The target was the bacterial phosphoribosylformylglycinamidine synthase subunit PurS.

Target sequence: MTTQADGAKRWLAQVYVSLKPAVNDPQGLAVRDGLHMLGYDEVDGVRVGKYLTLTLSAPDQATAEARVAAMCEQLLANPVMERYEFQVSEADGEAQPRGEG

Starting antibody Fv, numbered sequentially along each chain: VH: EVQLVQSGAEVKKPGSSVKVSCKASGYSFISRELHWVRQAPGQGLEWIGEINPASGEAKYNQKFKDRATLTVDKSTSTAYMELSSLRSEDTAVYYCARLPFFFPDEDSIVWGQGTLVTVSS VL: DIQMTQSPSSVSASVGDRVTITCKASQSINSWLAWYQQKPGKSPKLLIYKAPGLRSGVPSRFSDSGSGTDFTLTISSLQPEDFATYFCQQDYSDVITFGGGTKVEIK

Here is the predicted structure of the unmutated complex.
């Protein structure tokens, strides 16, 4: 079955980015303080991170993974302050022709 | 499902080097940092360092910085730990591991089966 | 580096006993602490990752407490499969450190 000319398999990347433990999290502190004001005094701490879902086209999983890793290193995570991990899986969508342009 | 499979036991002479391999499967090798930890006989665990497989950047426990080298081969999903200038006190089981990372999609924490390195004359 | 001081180094106990293991950090690690179980000839196995509170299939007899510098793992009623060595680990800092271990032995 050759419905695509450029390897237009679709991939789902689930990317998790969090601050390194020792880095201050002002947003998490503000959320904790807000929860305390609402009566949730049992909450000792809150850490806020990013969960990104990306859909992308790539010919195979190894290529998709390499592209997502590059995105994390260049944009999605700050390597000084943050850690990331991700998972890449094949999306259940149909392959679409790409690069008519 | 996630597995870290290490190379076999080694017997080395003082002053030589050892290179232990750790082949990862069941997850995207470049998506997570990989750690190296050792355990001398009857002793506790000692962190050697970590490597980011995507960038190839490594961080080291200061104790090992001058003798340890962490590398990866992305094409085989394999990490390597090389320890040079071996001494008898380097006799230990060497582990590769995925150690705890914050939240929540994380599969179980995974350790390799360990590689015994014996340094004796 | 953050030193993790674990006590006792060993304990001799019988089935059904309550066992308490403590781990003290040389500085605050908030709750960035993990507990591992290791049986002879085996790799360590995660029991509890305190932040974010992950318990990896751990029987209810295992409980943890503490934050900051002082942490406790308690086994409320020791079972035959619980005879093992237990380690704490912090990953608050860039340099990961472990406690010295607590060997739980049969009396």
């Amino acid at each position: 079955m050759t419905t695509q000319a450029d390897g237009a398999k679709r991939w789902l990347a689930q990317v998790y980015v969090s601050l390194k433990p020792a880095v201050n999290d002002p947003q998490g502190l503000a959320v904790r303080d807000g929860l305390h004001m609402l009566g949730y005094d049992e909450v000792d701490g809150v850490r806020v991170g990013k969960y990104l879902t990306l859909t992308l086209s790539a010919p195979d999983q190894a290529t998709a993974e390499a592209r997502v890793a590059a995105m994390c290193e260049q944009l999605l995570a700050n390597p000084v302050m943050e850690r990331y991990e991700f998972q890449v899986s094949e999306a259940d969508g149909e392959a679409q022709p790409r690069g008519e342009g | 499902e996630v597995q870290l499979v290490q190379s076999g036991a080694e017997v080395k002479k003082p002053g030589s080097s050892v290179k232990v391999s750790c082949k990862a499967s069941g997850y995207s090798f470049i998506s997570r940092e990989l750690h190296w930890v050792r355990q001398a006989p009857g002793q506790g665990l000692e962190w050697i360092g970590e490597i980011n497989p995507a960038s190839g950047e490594a961080k080291y426990n200061q104790k090992f910085k001058d003798r340890a080298t962490l590398t990866v081969d992305k094409s085989t999903s394999t990490a390597y730990m090389e320890l040079s200038s071996l001494r008898s006190e380097d006799t230990a089981v060497y582990y590769c591991a995925r150690l705890p990372f914050f939240f929540p999609d994380e599969d179980s924490i995974v350790w390799g089966q360990g590689t015994l390195v014996t340094v004796s004359s | 580096d953050i030193q993790m001081t674990q006590s006792p180094s060993s304990v001799s106990a019988s089935v059904g006993d309550r066992v308490t293991i403590t781990c003290k950090a040389s500085q605050s690690i908030n709750s960035w602490l993990a507990w591992y179980q290791q049986k002879p000839g085996k790799s360590p196995k995660l029991l509890i990752y305190k932040a974010p509170g992950l318990r990896s299939g751990v029987p209810s007899r295992f409980s943890d407490s503490g934050s900051g510098t002082d942490f406790t793992l308690t086994i409320s009623s020791l079972q035959p499969e619980d005879f093992a060595t237990y380690f704490c680990q912090q990953d608050y800092s860039d340099v990961i450190t472990f406690g010295g271990g607590t060997k739980v032995e049969i009396k």

All structures and binding outcomes described here were computed, not measured.

## Design 1

Heavy-chain Ser31→Glu + Asn52→Tyr sharply reduced predicted binding, and the starting design was retained. Ser31, in CDR-H1, had rested against target Phe86 and hydrogen-bonded to its backbone, while Asn52, in CDR-H2, had hydrogen-bonded to target Glu73. The variant could not be placed reliably on the target. An acid near target Glu65 and Glu85 may have been repelled, or the tyrosine may have been too bulky, but neither mutation was tested alone.

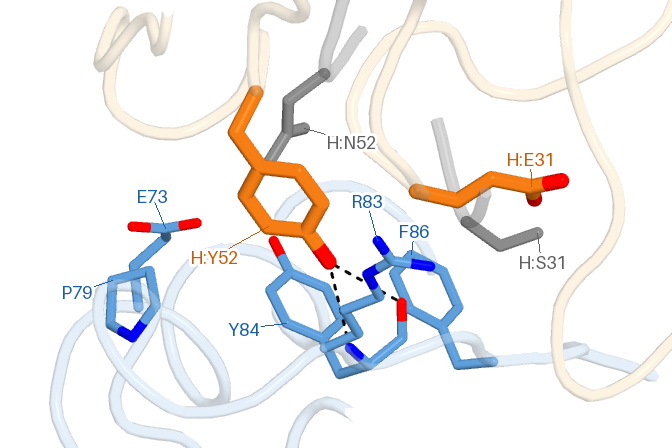
Heavy-chain Ser31→Glu + Asn52→Tyr, with old side chains in gray, new ones in orange, and target Glu73, Pro79, Arg83, Tyr84 and Phe86 in blue. Here and below, any dashes link polar atoms that lie close in one sampled model; the discussion ignores those that don't recur across predictions.

## Design 2

With heavy-chain Asn52→Arg, the modelled interaction benefited, and this variant became the best design so far. The asparagine's hydrogen bond to target Glu73 gave way to packing against target Tyr84. Arginine's long, flexible side chain probably helped by reaching this strand residue, and its positive charge may have suited the neighbourhood of Glu73.

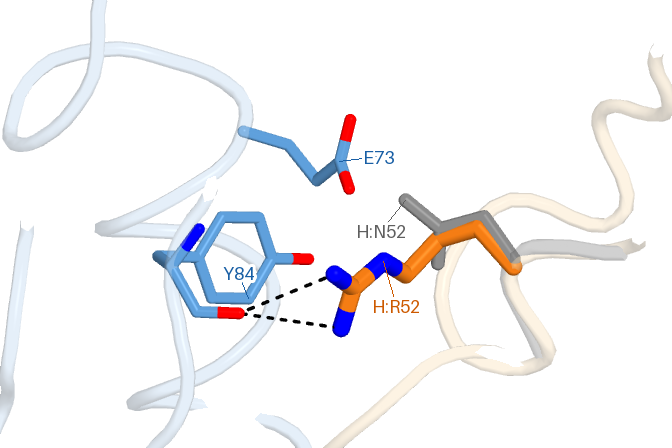
Heavy-chain Asn52→Arg beside target Glu73 and Tyr84.

## Design 3

With heavy-chain Phe102→Val + light-chain Tyr92→Asn installed, the antibody was predicted to be an inferior binder, and neither mutation was kept. Phe102 had covered target Tyr16 and Ser18, and Tyr92 had lain against target Pro21 and Ala22. The smaller replacements only grazed these patches, and light-chain Trp32 also lost its packing on Pro21. New polar links, from light-chain Ser67 to target Asp44 and light-chain Asp91 to target Arg83, apparently did not make up for the lost aromatic contacts.

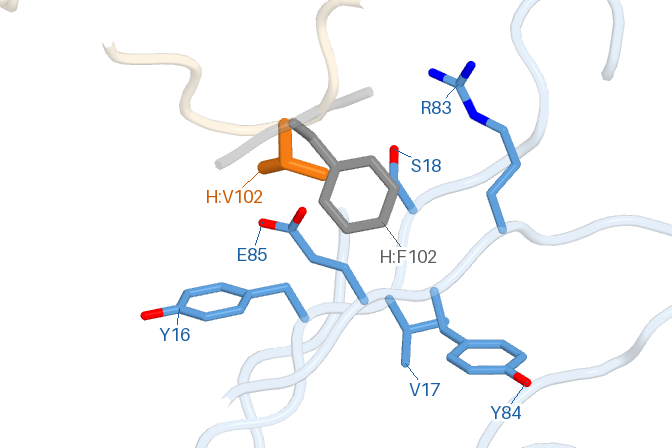
Heavy-chain Phe102→Val with target Tyr16 to Ser18 and Arg83 to Glu85.

## Design 4

Benchmarked against the best design so far, heavy-chain Glu33→Tyr + Ser55→His ranked about equally for predicted binding and was not adopted. Tyr33 packed against target Arg83 in place of a salt bridge, which heavy-chain Glu50 now supplied. His55 packed against and hydrogen-bonded to target Glu73, which the serine had scarcely reached. The gains and losses may have cancelled.

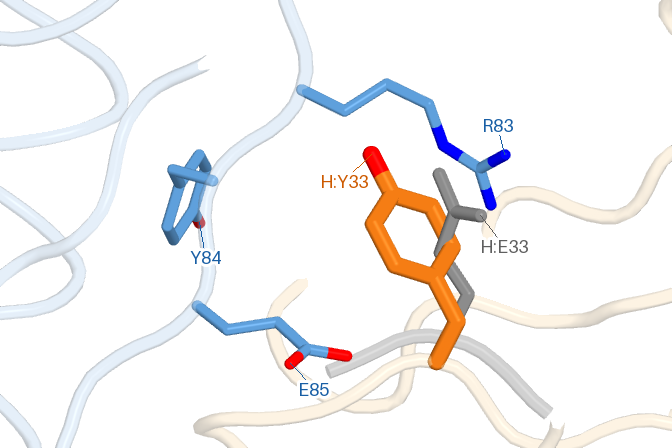
Heavy-chain Glu33→Tyr near target Arg83, Tyr84 and Glu85.

## Design 5

Heavy-chain Ile30→Leu boosted predicted binding and was carried forward. Isoleucine had leaned on target Glu65, whereas leucine settled against Ala66 and Ala69 of the same helix. Heavy-chain Ala54 also gained contact with target Glu73. Because the two side chains are isomers, the gain probably came from shape: leucine branches farther from the backbone and may fit the shallow, nonpolar alanine surface more closely.

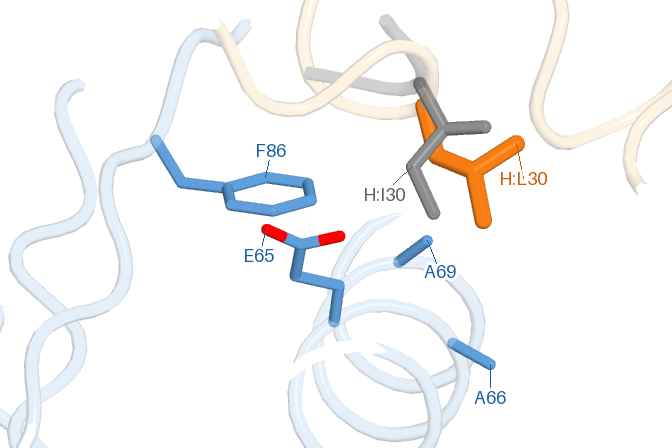
Heavy-chain Ile30→Leu with target Glu65, Ala66, Ala69 and Phe86.

## Design 6

With heavy-chain Ser31→Trp, the computed interaction suffered severely, and the mutation was discarded. Tryptophan preserved the serine's contact with target Phe86 and extended to Gln87. Elsewhere, heavy-chain Ser55 met target Glu73, and light-chain Asp94 formed a salt bridge with target Lys20. These added contacts did not explain the loss, although a large indole may be hard to accommodate so close to the target strand.

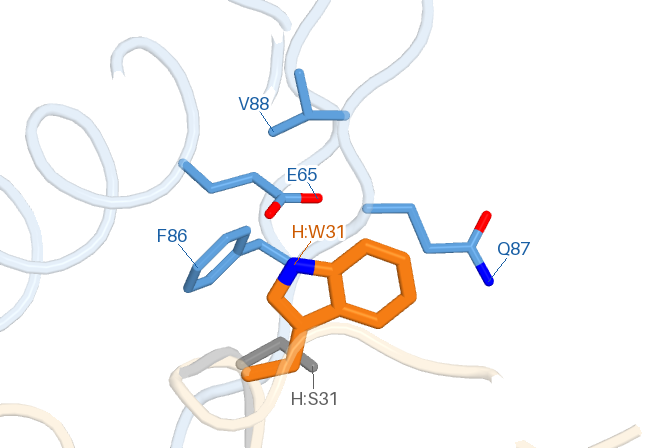
Heavy-chain Ser31→Trp with target Glu65, Phe86, Gln87 and Val88.

## Design 7

Carrying heavy-chain Ser108→Arg, the antibody was predicted to be a roughly equivalent binder, so serine stayed. This CDR-H3 position had made no lasting contact with the target. The arginine formed a salt bridge with target Glu85, as did heavy-chain Arg98, but heavy-chain Arg32 came near the like-charged target Arg83. Crowding of positive charge may have offset the new attraction.

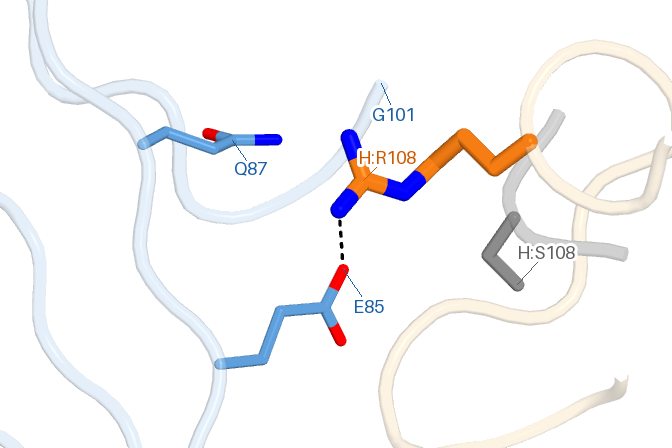
Heavy-chain Ser108→Arg with target Glu85, Gln87 and Gly101.

## Design 8

Set against the best design so far, heavy-chain Phe101→Gly ranked about the same for modelled binding and was not retained. The phenylalanine had spanned target Arg83, Tyr84 and Glu85, while glycine only brushed Glu85. Neighbouring heavy-chain Phe102 picked up contact with Arg83, which may partly explain why removing an entire ring cost so little.

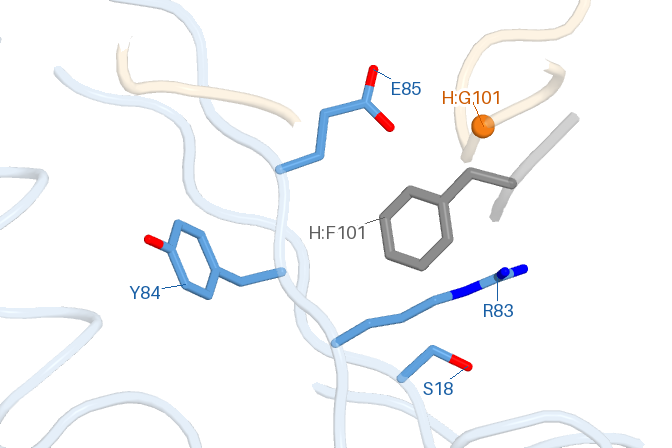
Heavy-chain Phe101→Gly with target Ser18, Arg83, Tyr84 and Glu85.

## Design 9

Heavy-chain Ser28→Tyr greatly reduced predicted binding and was rejected. The serine had both touched and hydrogen-bonded to target Glu65. Tyrosine lost that bond, but packed against target Glu65 and Phe86 and bonded to the backbone of Ala66. Light-chain Tyr92 also gained a backbone hydrogen bond with target Ala22. The contacts alone did not account for so large a drop, and the ring may have been too big for this site beside the helix.

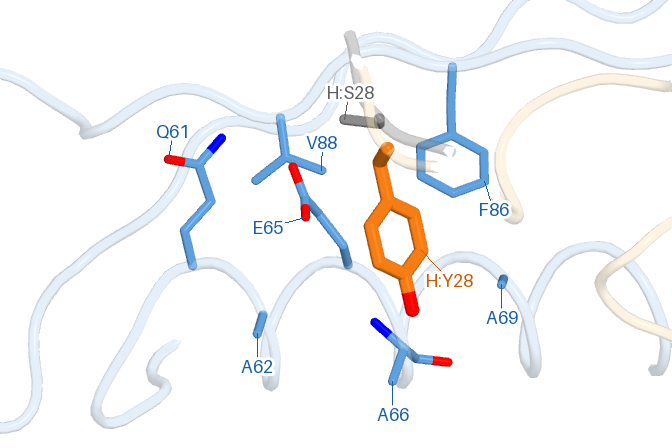
Heavy-chain Ser28→Tyr among target residues including Glu65, Ala66 and Phe86.

## Design 10

With heavy-chain Arg32→Ser, the predicted interaction was essentially unaffected, and arginine was kept. Its salt bridge to target Glu85 was replaced by simple packing, while the backbone of heavy-chain Phe101 gained a hydrogen bond to the same glutamate. That bond may have compensated, or the ion pair may have contributed little, as is common when charges must shed water to meet.

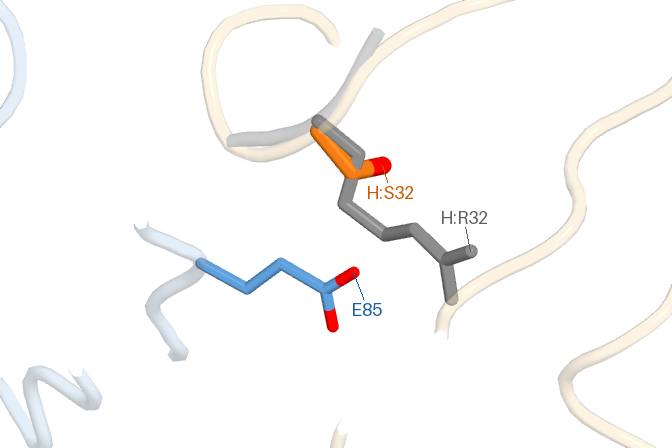
Heavy-chain Arg32→Ser beside target Glu85.

## Design 11

With heavy-chain Leu30→Phe in place, the antibody was expected to be a poorer binder, and leucine remained. Phenylalanine maintained the contacts with target Ala66 and Ala69 and added Glu65, so no lost contact explained the decline. A rigid, flat ring may match this helical surface less well than a compact aliphatic group does.

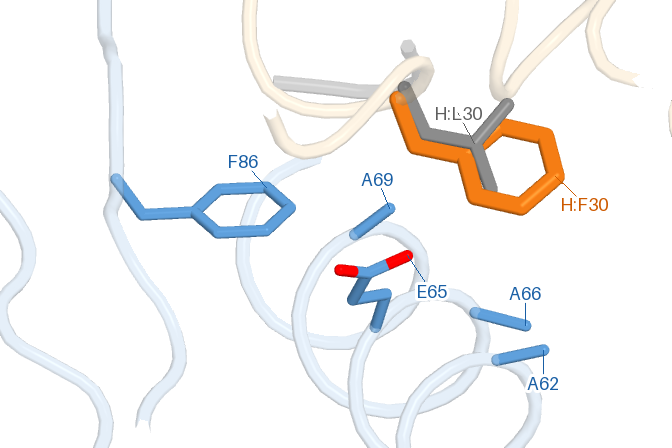
Heavy-chain Leu30→Phe with target Ala62, Glu65, Ala66, Ala69 and Phe86.

## Design 12

Compared with the best design so far, heavy-chain Leu30→Thr + light-chain Tyr92→Thr ranked far lower for predicted binding and was dropped. Thr30 gave up leucine's packing on target Ala66 and Ala69 for glancing contacts. Thr92 made a backbone hydrogen bond to target Ala22 but lost the ring's packing on Pro21 and Ala22.

Heavy-chain Arg52 also approached the like-charged target Lys20, while heavy-chain Ser31 gained a backbone hydrogen bond with target Phe86 and light-chain Asp91 paired with target Arg83. Losing nonpolar contact at two sites probably outweighed the new bonds, although the share of each mutation was unresolved.

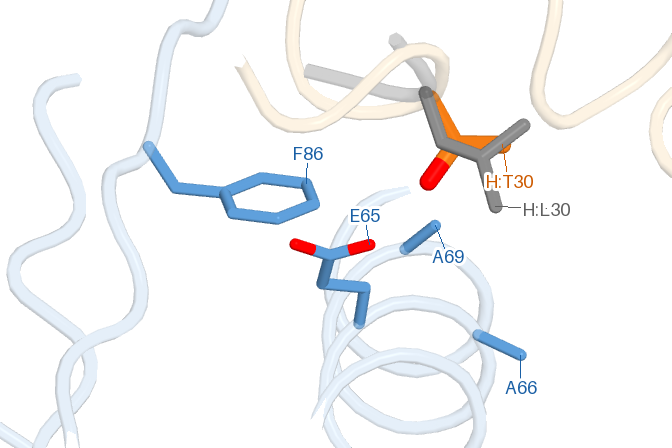
Heavy-chain Leu30→Thr with target Glu65, Ala66, Ala69 and Phe86.

## Design 13

Heavy-chain Ser28→Ala + Phe101→Trp boosted predicted binding, and both mutations were carried forward. Ala28 stayed against target Glu65 without the serine's hydrogen bond. Trp101 preserved the packing along target Arg83 to Glu85, reached Tyr16 and hydrogen-bonded to Glu85. Heavy-chain Phe102 exchanged target Tyr16 for Arg47, heavy-chain Phe103 met target Ser18, and light-chain Asp94 formed a salt bridge with target Lys20.

An indole offers a broader face than a phenyl ring and adds a hydrogen-bond donor, which plausibly suited these strands. Neither mutation was tested alone, however, so the gain belonged to the pair.

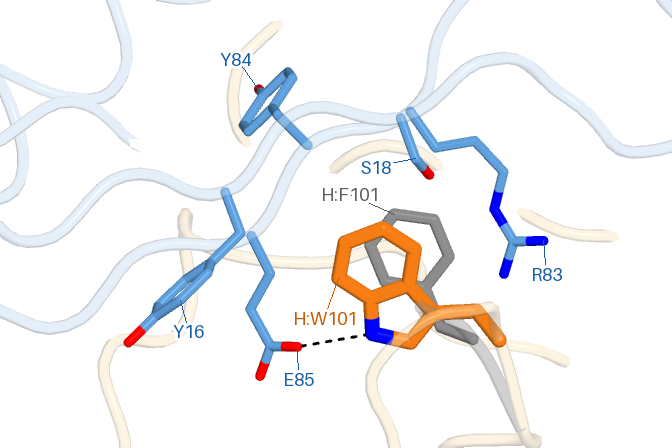
Heavy-chain Phe101→Trp with target Tyr16, Ser18, Arg83, Tyr84 and Glu85.

## Design 14

When heavy-chain Ser108→Arg was tested on this new background, the modelled interaction was largely unaffected, and the mutation was again left out. Serine had no persistent partner, and this time arginine only skimmed target Glu85 and Gln87. Heavy-chain Phe103 lost its contact with target Ser18. Position 108 appeared to matter little, with or without a salt bridge.

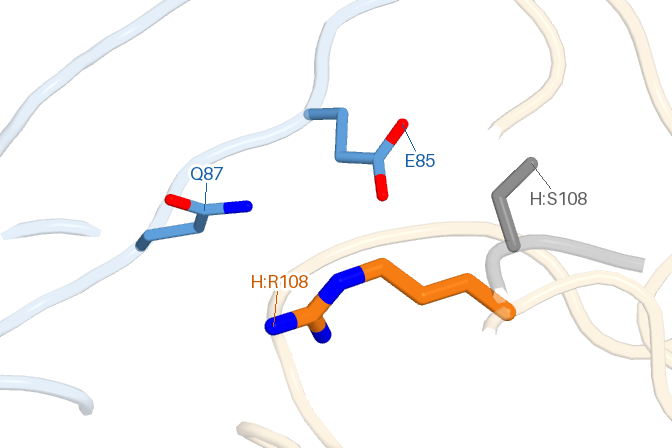
Heavy-chain Ser108→Arg near target Glu85 and Gln87.

## Design 15

With heavy-chain Glu106→Pro installed, the antibody was predicted to be a comparable binder, and the mutation was not kept. Neither residue engaged the target consistently. Heavy-chain Trp101 gained contact with target Ser18, while heavy-chain Phe102 and Phe103 lost target Arg47 and Ser18, respectively. Proline may have adjusted the CDR-H3 loop with little net effect.

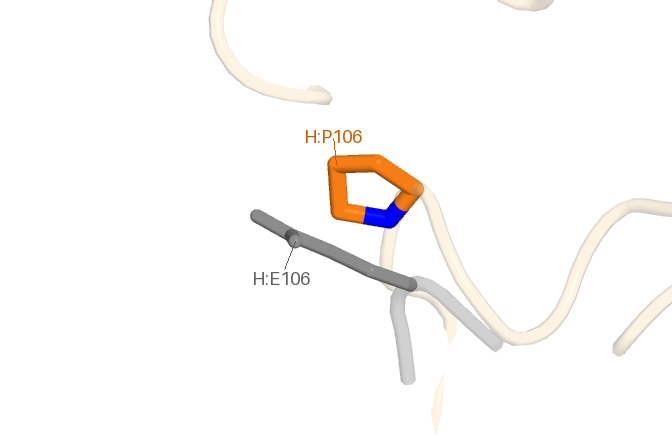
Heavy-chain Glu106→Pro, with no target residue near enough to be shown.

## Final design

Design 13 was the best overall, combining heavy-chain Ser28→Ala + Ile30→Leu + Asn52→Arg + Phe101→Trp. Its predicted binding was far better than that of the starting design, and its interface was modelled with moderate confidence.

Final sequence: VH: EVQLVQSGAEVKKPGSSVKVSCKASGYAFLSRELHWVRQAPGQGLEWIGEIRPASGEAKYNQKFKDRATLTVDKSTSTAYMELSSLRSEDTAVYYCARLPWFFPDEDSIVWGQGTLVTVSS VL: DIQMTQSPSSVSASVGDRVTITCKASQSINSWLAWYQQKPGKSPKLLIYKAPGLRSGVPSRFSDSGSGTDFTLTISSLQPEDFATYFCQQDYSDVITFGGGTKVEIK

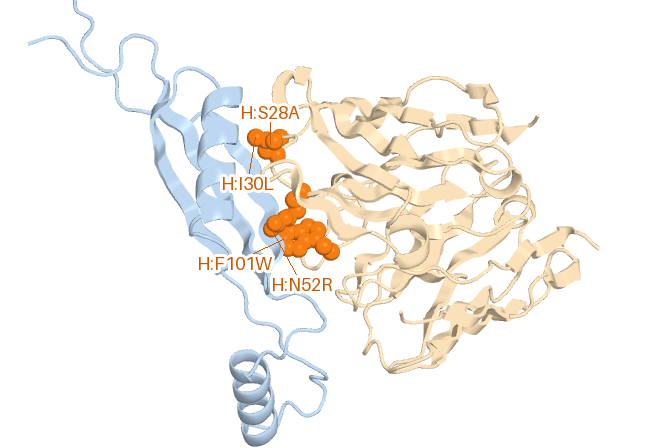
The final complex, with the target in pale blue, the antibody in pale orange and the side chains that differ from the start as orange spheres.

Along the target's Glu65 to Ala69 helix and nearby Phe86, the predictions favored a close fit of modest side chains: leucine at heavy-chain position 30, flanked by a small residue at 28 and serine at 31. They preferred arginine to asparagine at heavy-chain position 52, where it formed a salt bridge with target Glu73 in the final model.

Over the target's strands and the Pro21 loop, the favored design presented aromatic rings. Heavy-chain Trp101, Phe102 and Phe103 together covered target Tyr16, Ser18, Arg47 and Arg83 to Glu85, although glycine had been tolerated in place of Phe101. Light-chain Trp32 and Tyr92 lay against the loop. Salt bridges joined heavy-chain Arg32, heavy-chain Glu33 and light-chain Asp94 to target Glu85, Arg83 and Lys20, respectively, but the first two appeared replaceable, and mutations at heavy-chain 106 and 108 brought no benefit.

The predictions argued against aromatic bulk at heavy-chain positions 28, 30 and 31, even where it added contacts, and against shrinking light-chain Tyr92 together with either heavy-chain Leu30 or Phe102.